Designing a minibinder against glycine cleavage system H protein

The target is the glycine cleavage system H protein of a Gammaproteobacteria bacterium. Its binding site is a stretch of beta strands and neighboring loops, where valines and a tyrosine lie among acidic side chains. The binder is a helical protein of 92 residues. All structures and binding outcomes here are computed, not measured in an assay.

Target sequence: MSAVKFTKDHEWILMQDDGIGVIGITDYAQDQLGELVYVELPEIDKELSGGSDAVVIESVKAAGEVKAPVSGTVVAVNEALADEPEKVNNDPMGDGWFIKMRITDTSELDDLMDEDAYKEYTDDL

Starting binder: SNLEMRYPFYFRLTEAIDRIMASGMSRAEKHRELLRIARMAKNAVEALERYLAELRADAGATREEIEYAETQIVLLKEVHERAKRLAAEVGQ

The two are predicted to dock like this:
């Protein structure tokens, strides 16, 4: 398992074997959003550009989107979230993952924050 | 409308109910989908009730935040009851 990378919009991506990245939102993000009540997952095989909307989410406070951190194709979705969106709040970096993508251009990961940079970023918020 | 923009989850569930009822789904399929919507609305009401309790305990919470949560609870209870009623009707 490689190191996790983060966006300024509080998405995380963890690269697995075979060029597949697992994507979710951080503990900071789920805490800011409040309890999720709705998750709309994308279709398998959807092609996404980095920064485009991947998942629609709604919480007790607000509606929002999870963006693709990098470009790729959706290869899996966490179907449990359709019935149990609160898994995102309870375990955002584990059971609360949203999608897996086959990554088109791994050089895009170089523009993302590592854990130390992300911690500094959130400390300044 | 302004209400649709202000309460998007309420309108998303309301539109889902309308689509299910207008669809060519079998009665059994409509029944299952309407009960799913009812469950989503009930779960959201419970989440909002917890959030409202937090707001009422928070000296920094605004009247607008509290009223927004209260209104969403009312609206989603109406969705819950509507979805349950329609599920019973299509299940007959």

At the start, the binder's helix 1 sets F9 and R12 against target Y38, with R12 forming salt bridges to target E40 and E58. Helix 2 runs past target Y38, V37 and E35 to the loop carrying V60 and K61, which helix 3 also touches. Each variant is built on, and compared with, the working design, meaning the best one so far.

The first mutation is F9H, replacing a ring that rests on target V37, Y38 and E58. It would seem to leave predicted affinity lower, and F9 stays. Histidine keeps the backbone hydrogen bond to target E58 but loses Y38, suggesting that a smaller, more polar ring suits this greasy patch less well.

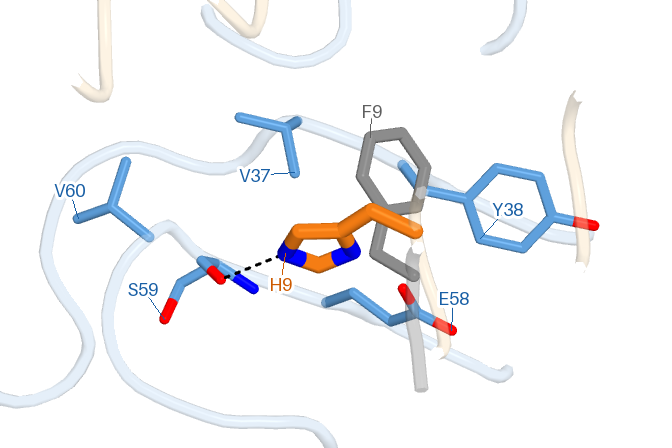
F9H near target V37, Y38 and E58, with the old side chain gray, the new one orange and target residues blue. Only one of the repeated predictions is pictured each time, with dashes for its possible hydrogen bonds; the text counts only contacts that most of the models share.

M40V shortens a helix 2 side chain that lies against target Y38. The predicted change in binding is an increase, and V40 enters the working design. Valine only grazes target V37 and Y38. Binder R12 gains target V56 but loses its salt bridge to E40, while the binder's F9 hydrogen bond and A47 contact disappear. These contacts do not readily explain the gain.

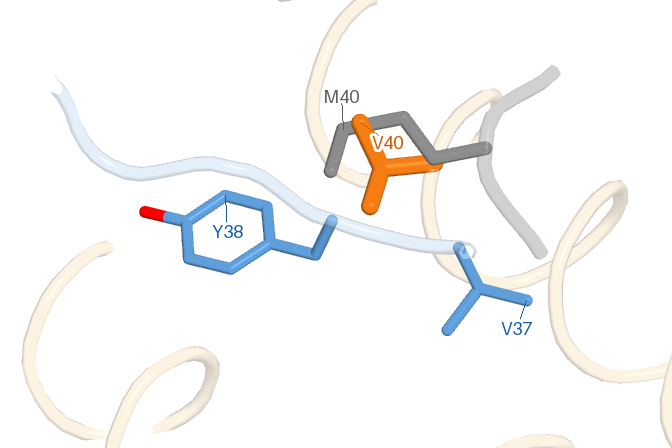
M40V beside target V37 and Y38.

V40K/A53E changes that lightly touching valine and a helix 2 alanine with no lasting target contact. When the pair is introduced, predicted binding declines, so neither is kept. K40 hydrogen bonds to the backbone of target A82, and E53 finds no partner. A charge beside target V37 and Y38 may be unwelcome, though either mutation could be responsible.

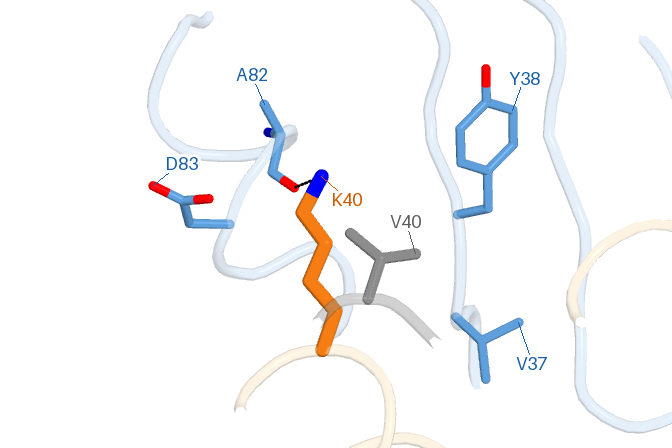
V40K with target V37, Y38, A82 and D83.

P8I/F9L alters neighbors in helix 1, where proline skims target E58 and A63 and phenylalanine covers V37, Y38 and E58. In terms of predicted binding, this is an improvement, and both are carried forward. The binder shifts, settling I8 against target Y38, V56 and A63 and L9 against V37 and Y38, with both backbones hydrogen bonding to E58. Binder L3, E4 and R6 also make new contacts. Broader hydrophobic coverage of the strands is a likely reason, but the credit belongs to the pair.

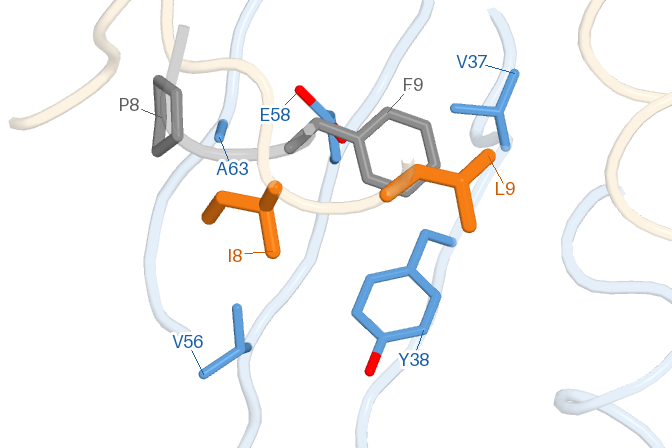
P8I/F9L with target V37, Y38, V56, E58 and A63.

N2F/L3I sits at the start of helix 1, where N2 brushes target A63 and G64 and L3 leans on target L33. Per the model, it probably impairs recognition, and it is dropped. F2 spreads over target L33, I57 and A62 through G64, but I3 makes only glancing contact, and binder E4 and R6 lose target A63. The ring may gain its place at its neighbors' expense.

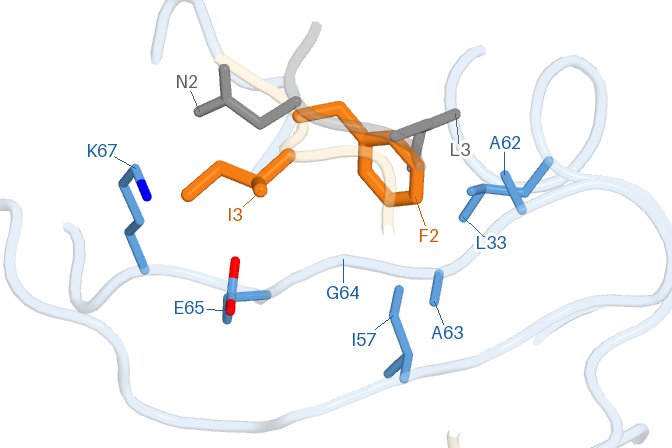
N2F/L3I near target L33, I57 and A62 through E65.

E4I/Y68L replaces E4, whose backbone hydrogen bonds to that of target A63, and Y68 in helix 3, which hydrogen bonds to target E58 and touches K61. The binder's modelled hold is essentially unchanged, so the working design stands. Neither new residue keeps a steady contact, which suggests the old interactions are dispensable.

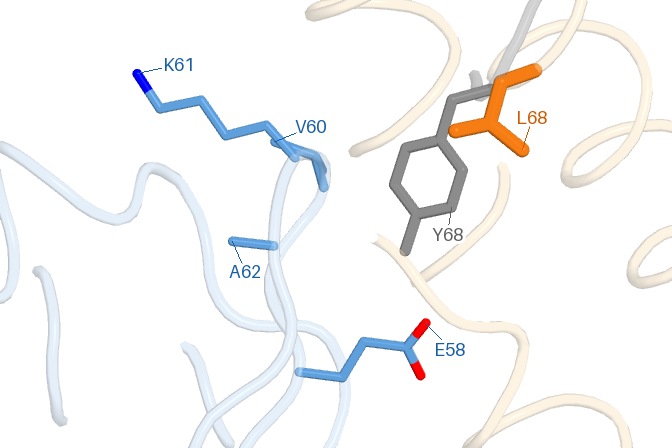
Y68L near target E58, V60, K61 and A62.

N2D puts an acid where asparagine brushes target A63 and G64. It appears to leave predicted affinity about where it was, and is not adopted. D2 makes no stable contact, and binder L3, E4 and R6 lose theirs, so this tip of the helix probably contributes little.

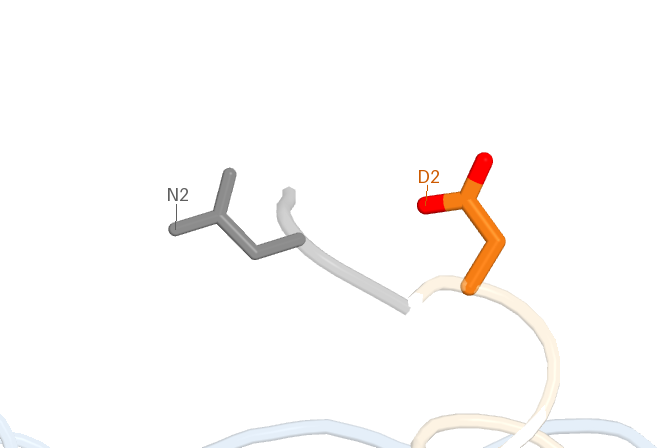
N2D, with the old binder laid onto the new pose and no target residue close enough to draw.

Q72R changes a helix 3 glutamine that hydrogen bonds to the backbone of target V60. Computed binding rises, and R72 joins the working design. Arginine forms a salt bridge with target E58 and hydrogen bonds to the backbone of S59 and V60. Its length and positive charge plausibly let it serve both the acid and the adjacent backbone. Meanwhile binder M5 settles on target V56 and A63, and binder L3, E4 and R6 let go.

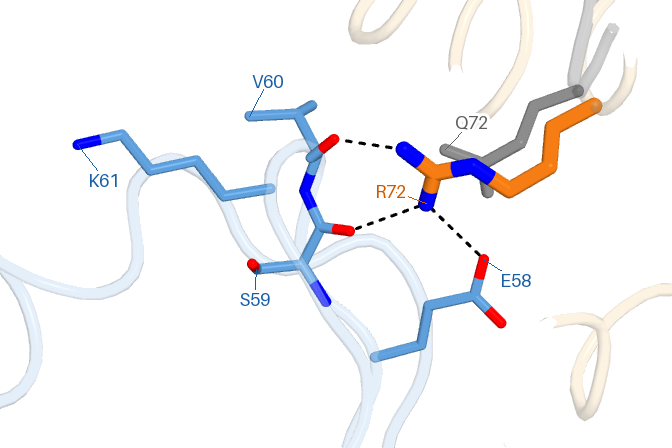
Q72R with target E58, S59, V60 and K61.

R39K/Y51R changes two helix 2 residues: R39 has no steady partner, while Y51 lies across target V60 and K61. With both introduced, predicted binding holds steady, and neither is kept. R51 still covers both loop residues, despite bringing a like charge near target K61. Its long side chain may stand in for the ring.

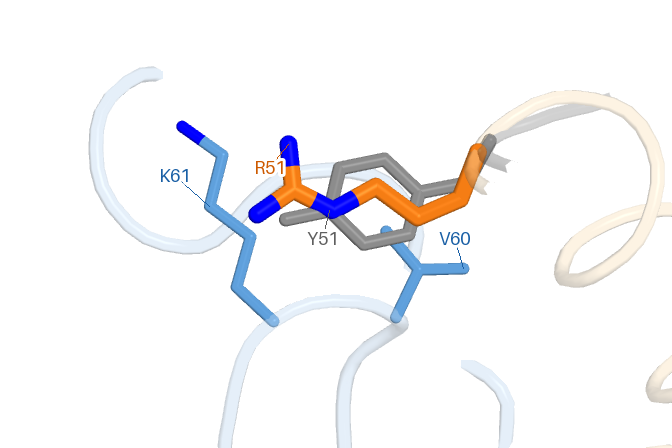
Y51R beside target V60 and K61.

R72E reverses the charge of the residue that engages target E58, S59 and V60. For predicted binding this is a large step backward, and R72 stays. Glutamate scarcely reaches target V60, and new salt bridges elsewhere do not compensate. Loss of the arginine's bonds is the likely cause, perhaps compounded by repulsion from target E58.

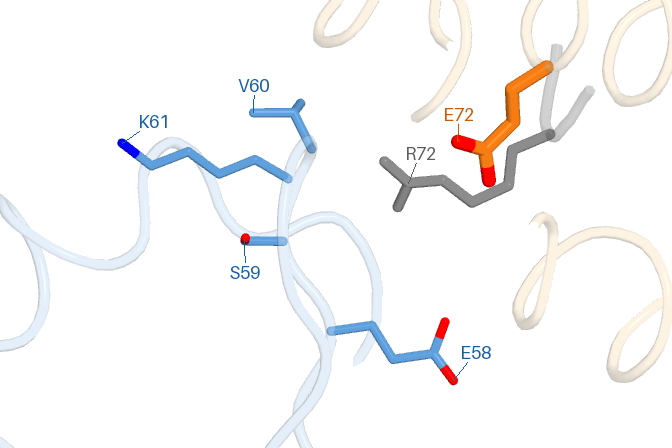
R72E near target E58 through K61.

R6E/L9V changes R6, which grazes target E58, and L9, which sits on target V37 and Y38. Per the model, the pair severely impairs recognition, and it is discarded. V9 touches target Y38 and E58 but misses V37, and binder I8 loses target Y38. Valine may be too short, and it favors helices less than leucine does, but the added acid near target E58 could also be at fault.

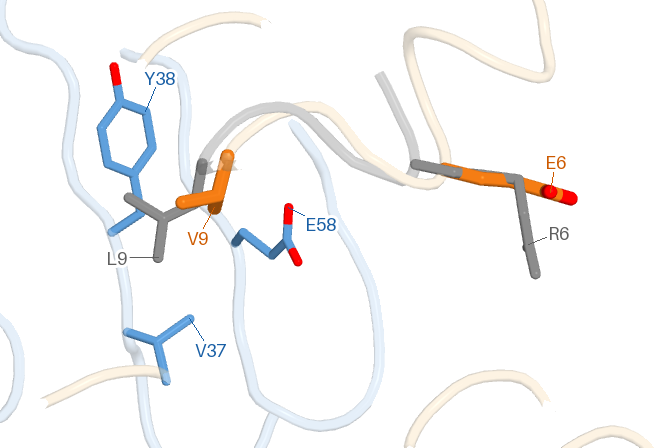
R6E/L9V with target V37, Y38 and E58.

Y51D replaces the ring over target V60 and K61 with a short acid. The binder's predicted hold loosens sharply, so Y51 remains. Aspartate keeps target V60 but loses K61, forming no salt bridge despite the opposite charge. Reach seems to matter more than charge here.

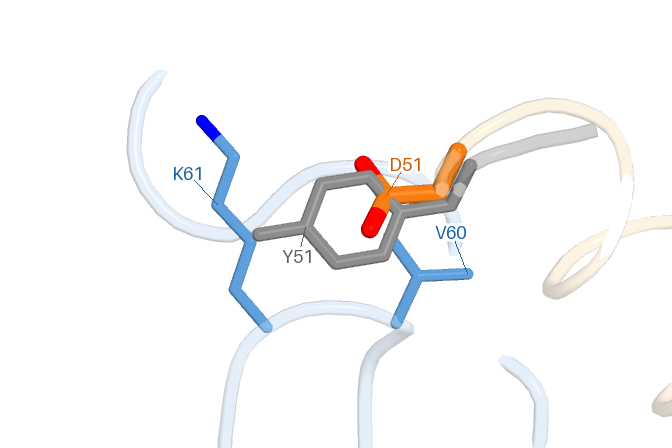
Y51D beside target V60 and K61.

R50H replaces a helix 2 arginine that forms a salt bridge with target E35. Predicted affinity seems to stay where it was, and the working design keeps R50. Histidine has no lasting contact. The bridge may be worth little, as is common for ion pairs exposed to water.

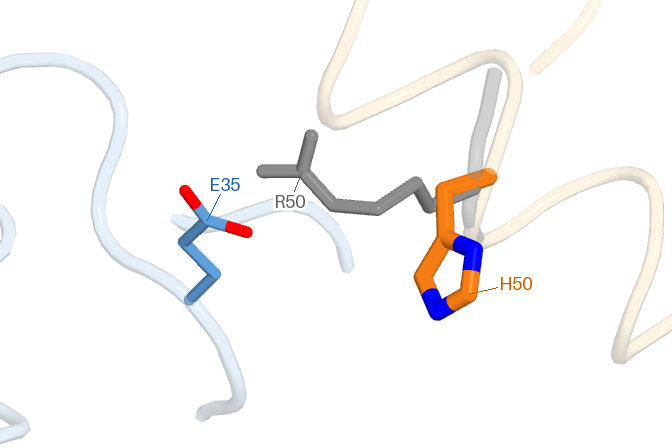
R50H near target E35.

A69V/V74E changes two helix 3 residues, neither in steady contact with the target. The computed change in binding is negligible, and the pair is left behind. V69 just brushes target V60 and E74 stays clear, consistent with both lying outside the main interface.

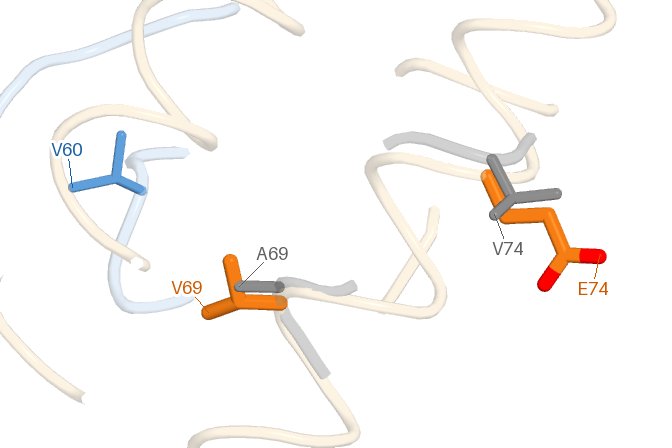
A69V/V74E with target V60.

I8P/R72Q restores two starting residues, removing the isoleucine on target Y38, V56 and E58 and the arginine bonded to E58, S59 and V60. When both go in, predicted binding declines steeply, so I8 and R72 stay. Proline retains only target E58, and glutamine hardly meets V60. Q72R has already shown arginine's advantage on its own. Proline probably adds to the loss by uncovering the hydrophobic patch, though its share is not isolated.

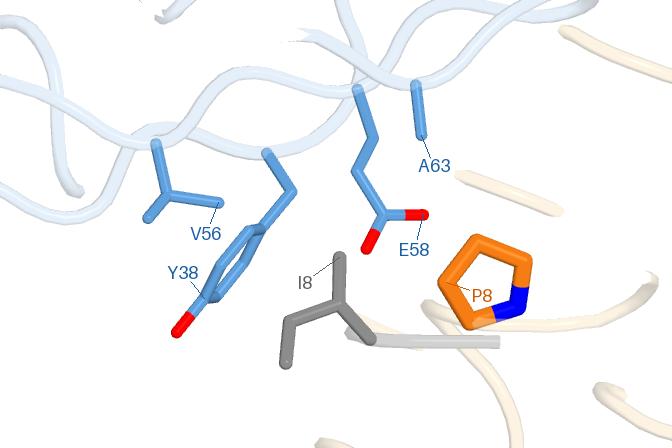
I8P with target Y38, V56, E58 and A63.

L48R puts a charge in helix 2 where leucine rests on target V60. In terms of predicted binding, it is a major setback, and L48 is retained. Arginine still touches target V60 and even forms a salt bridge with E58. However, binder I8 loses target Y38, binder L9 loses target V37, and binder R36 loses a salt bridge to target D83. Fitting a bulky charged group here apparently disturbs more useful packing.

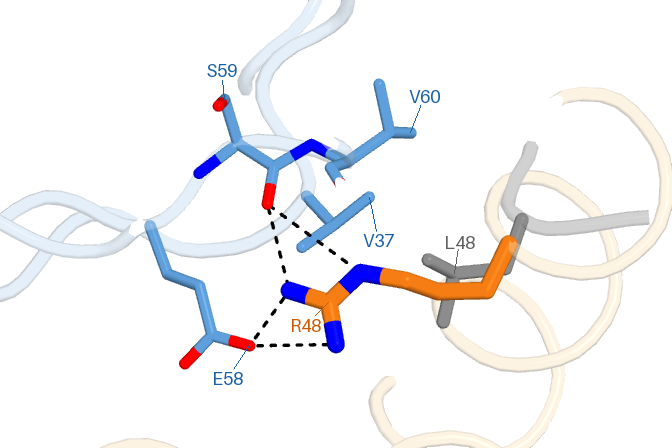
L48R with target V37, E58, S59 and V60.

E81R reverses a charge on helix 3 at a position with no steady target contact. Per the model, it probably leaves recognition intact, and it is not taken up. Arginine finds no partner either, presumably because the target is too far away.

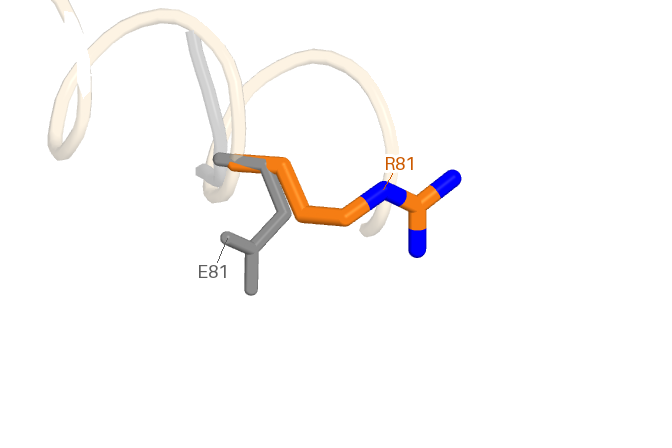
E81R, with no target residue close enough to draw.

Y51V trades the tyrosine spanning target V60 and K61 for a small hydrophobic residue. The modelled hold loosens greatly, and Y51 again stays. Valine reaches only target V60, and although binder Y68 picks up K61, that does not make up the difference. Together with the aspartate and arginine variants, this suggests position 51 needs enough length to cover both loop residues.

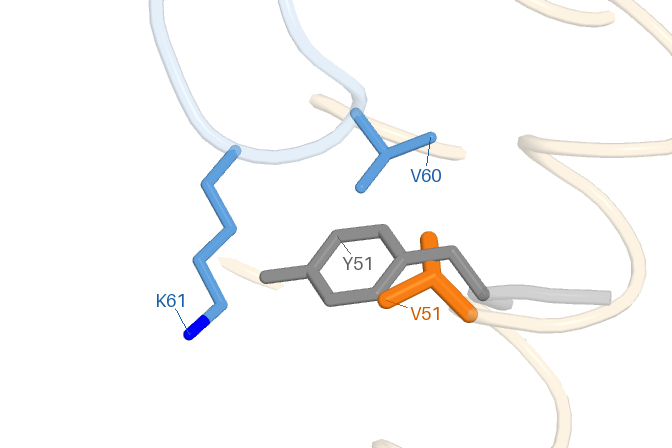
Y51V beside target V60 and K61.

R72A trims the side chain bonded to target E58, S59 and V60 down to a methyl group. It leaves predicted affinity far lower, and is rejected. Alanine makes no steady contact, and a hydrogen bond from binder Y68 to target E58 is no substitute. Since alanine adds no negative charge, simply losing the arginine's interactions appears to be costly.

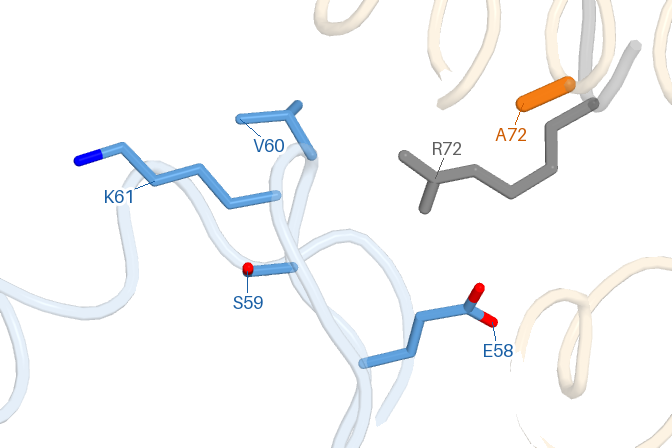
R72A near target E58 through K61.

The best design overall carries P8I/F9L/M40V/Q72R. It is predicted to bind far better than the starting binder, and its interface is modelled with confidence.

Final binder: SNLEMRYILYFRLTEAIDRIMASGMSRAEKHRELLRIARVAKNAVEALERYLAELRADAGATREEIEYAETRIVLLKEVHERAKRLAAEVGQ

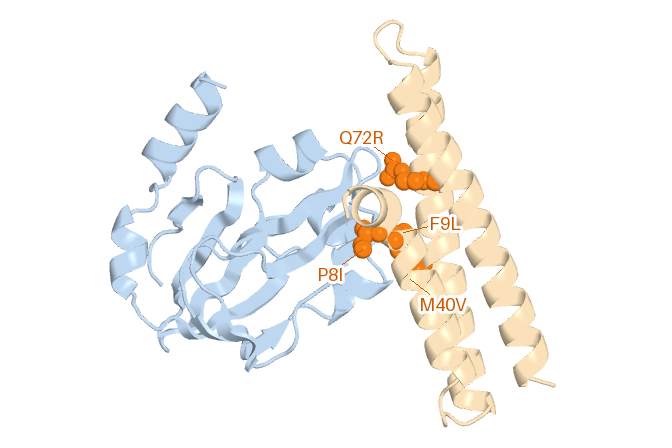
The final complex, with the target pale blue, the binder pale orange and the side chains changed by P8I/F9L/M40V/Q72R as orange spheres.

The predictions favor a binder that covers the target's hydrophobic strand surface while gripping the adjacent loop. On the strands, binder I8 and L9 together cover target V37, Y38 and V56, flanked by binder M5, R12 and A44, and valine is preferred to methionine at binder position 40. At the loop, they favor hydrophobic leucine at binder position 48 against target V60, a long side chain such as tyrosine at 51 across target V60 and K61, and arginine at 72 to engage target E58 and the nearby backbone.

They disfavor histidine at binder position 9, short side chains at 51, and glutamate, alanine or glutamine in place of R72. They also warn against adding a salt bridge at the cost of packing, as with arginine at 48. Binder positions 50, 69, 74 and 81 tolerate the mutations tried, but offer no predicted gain from them.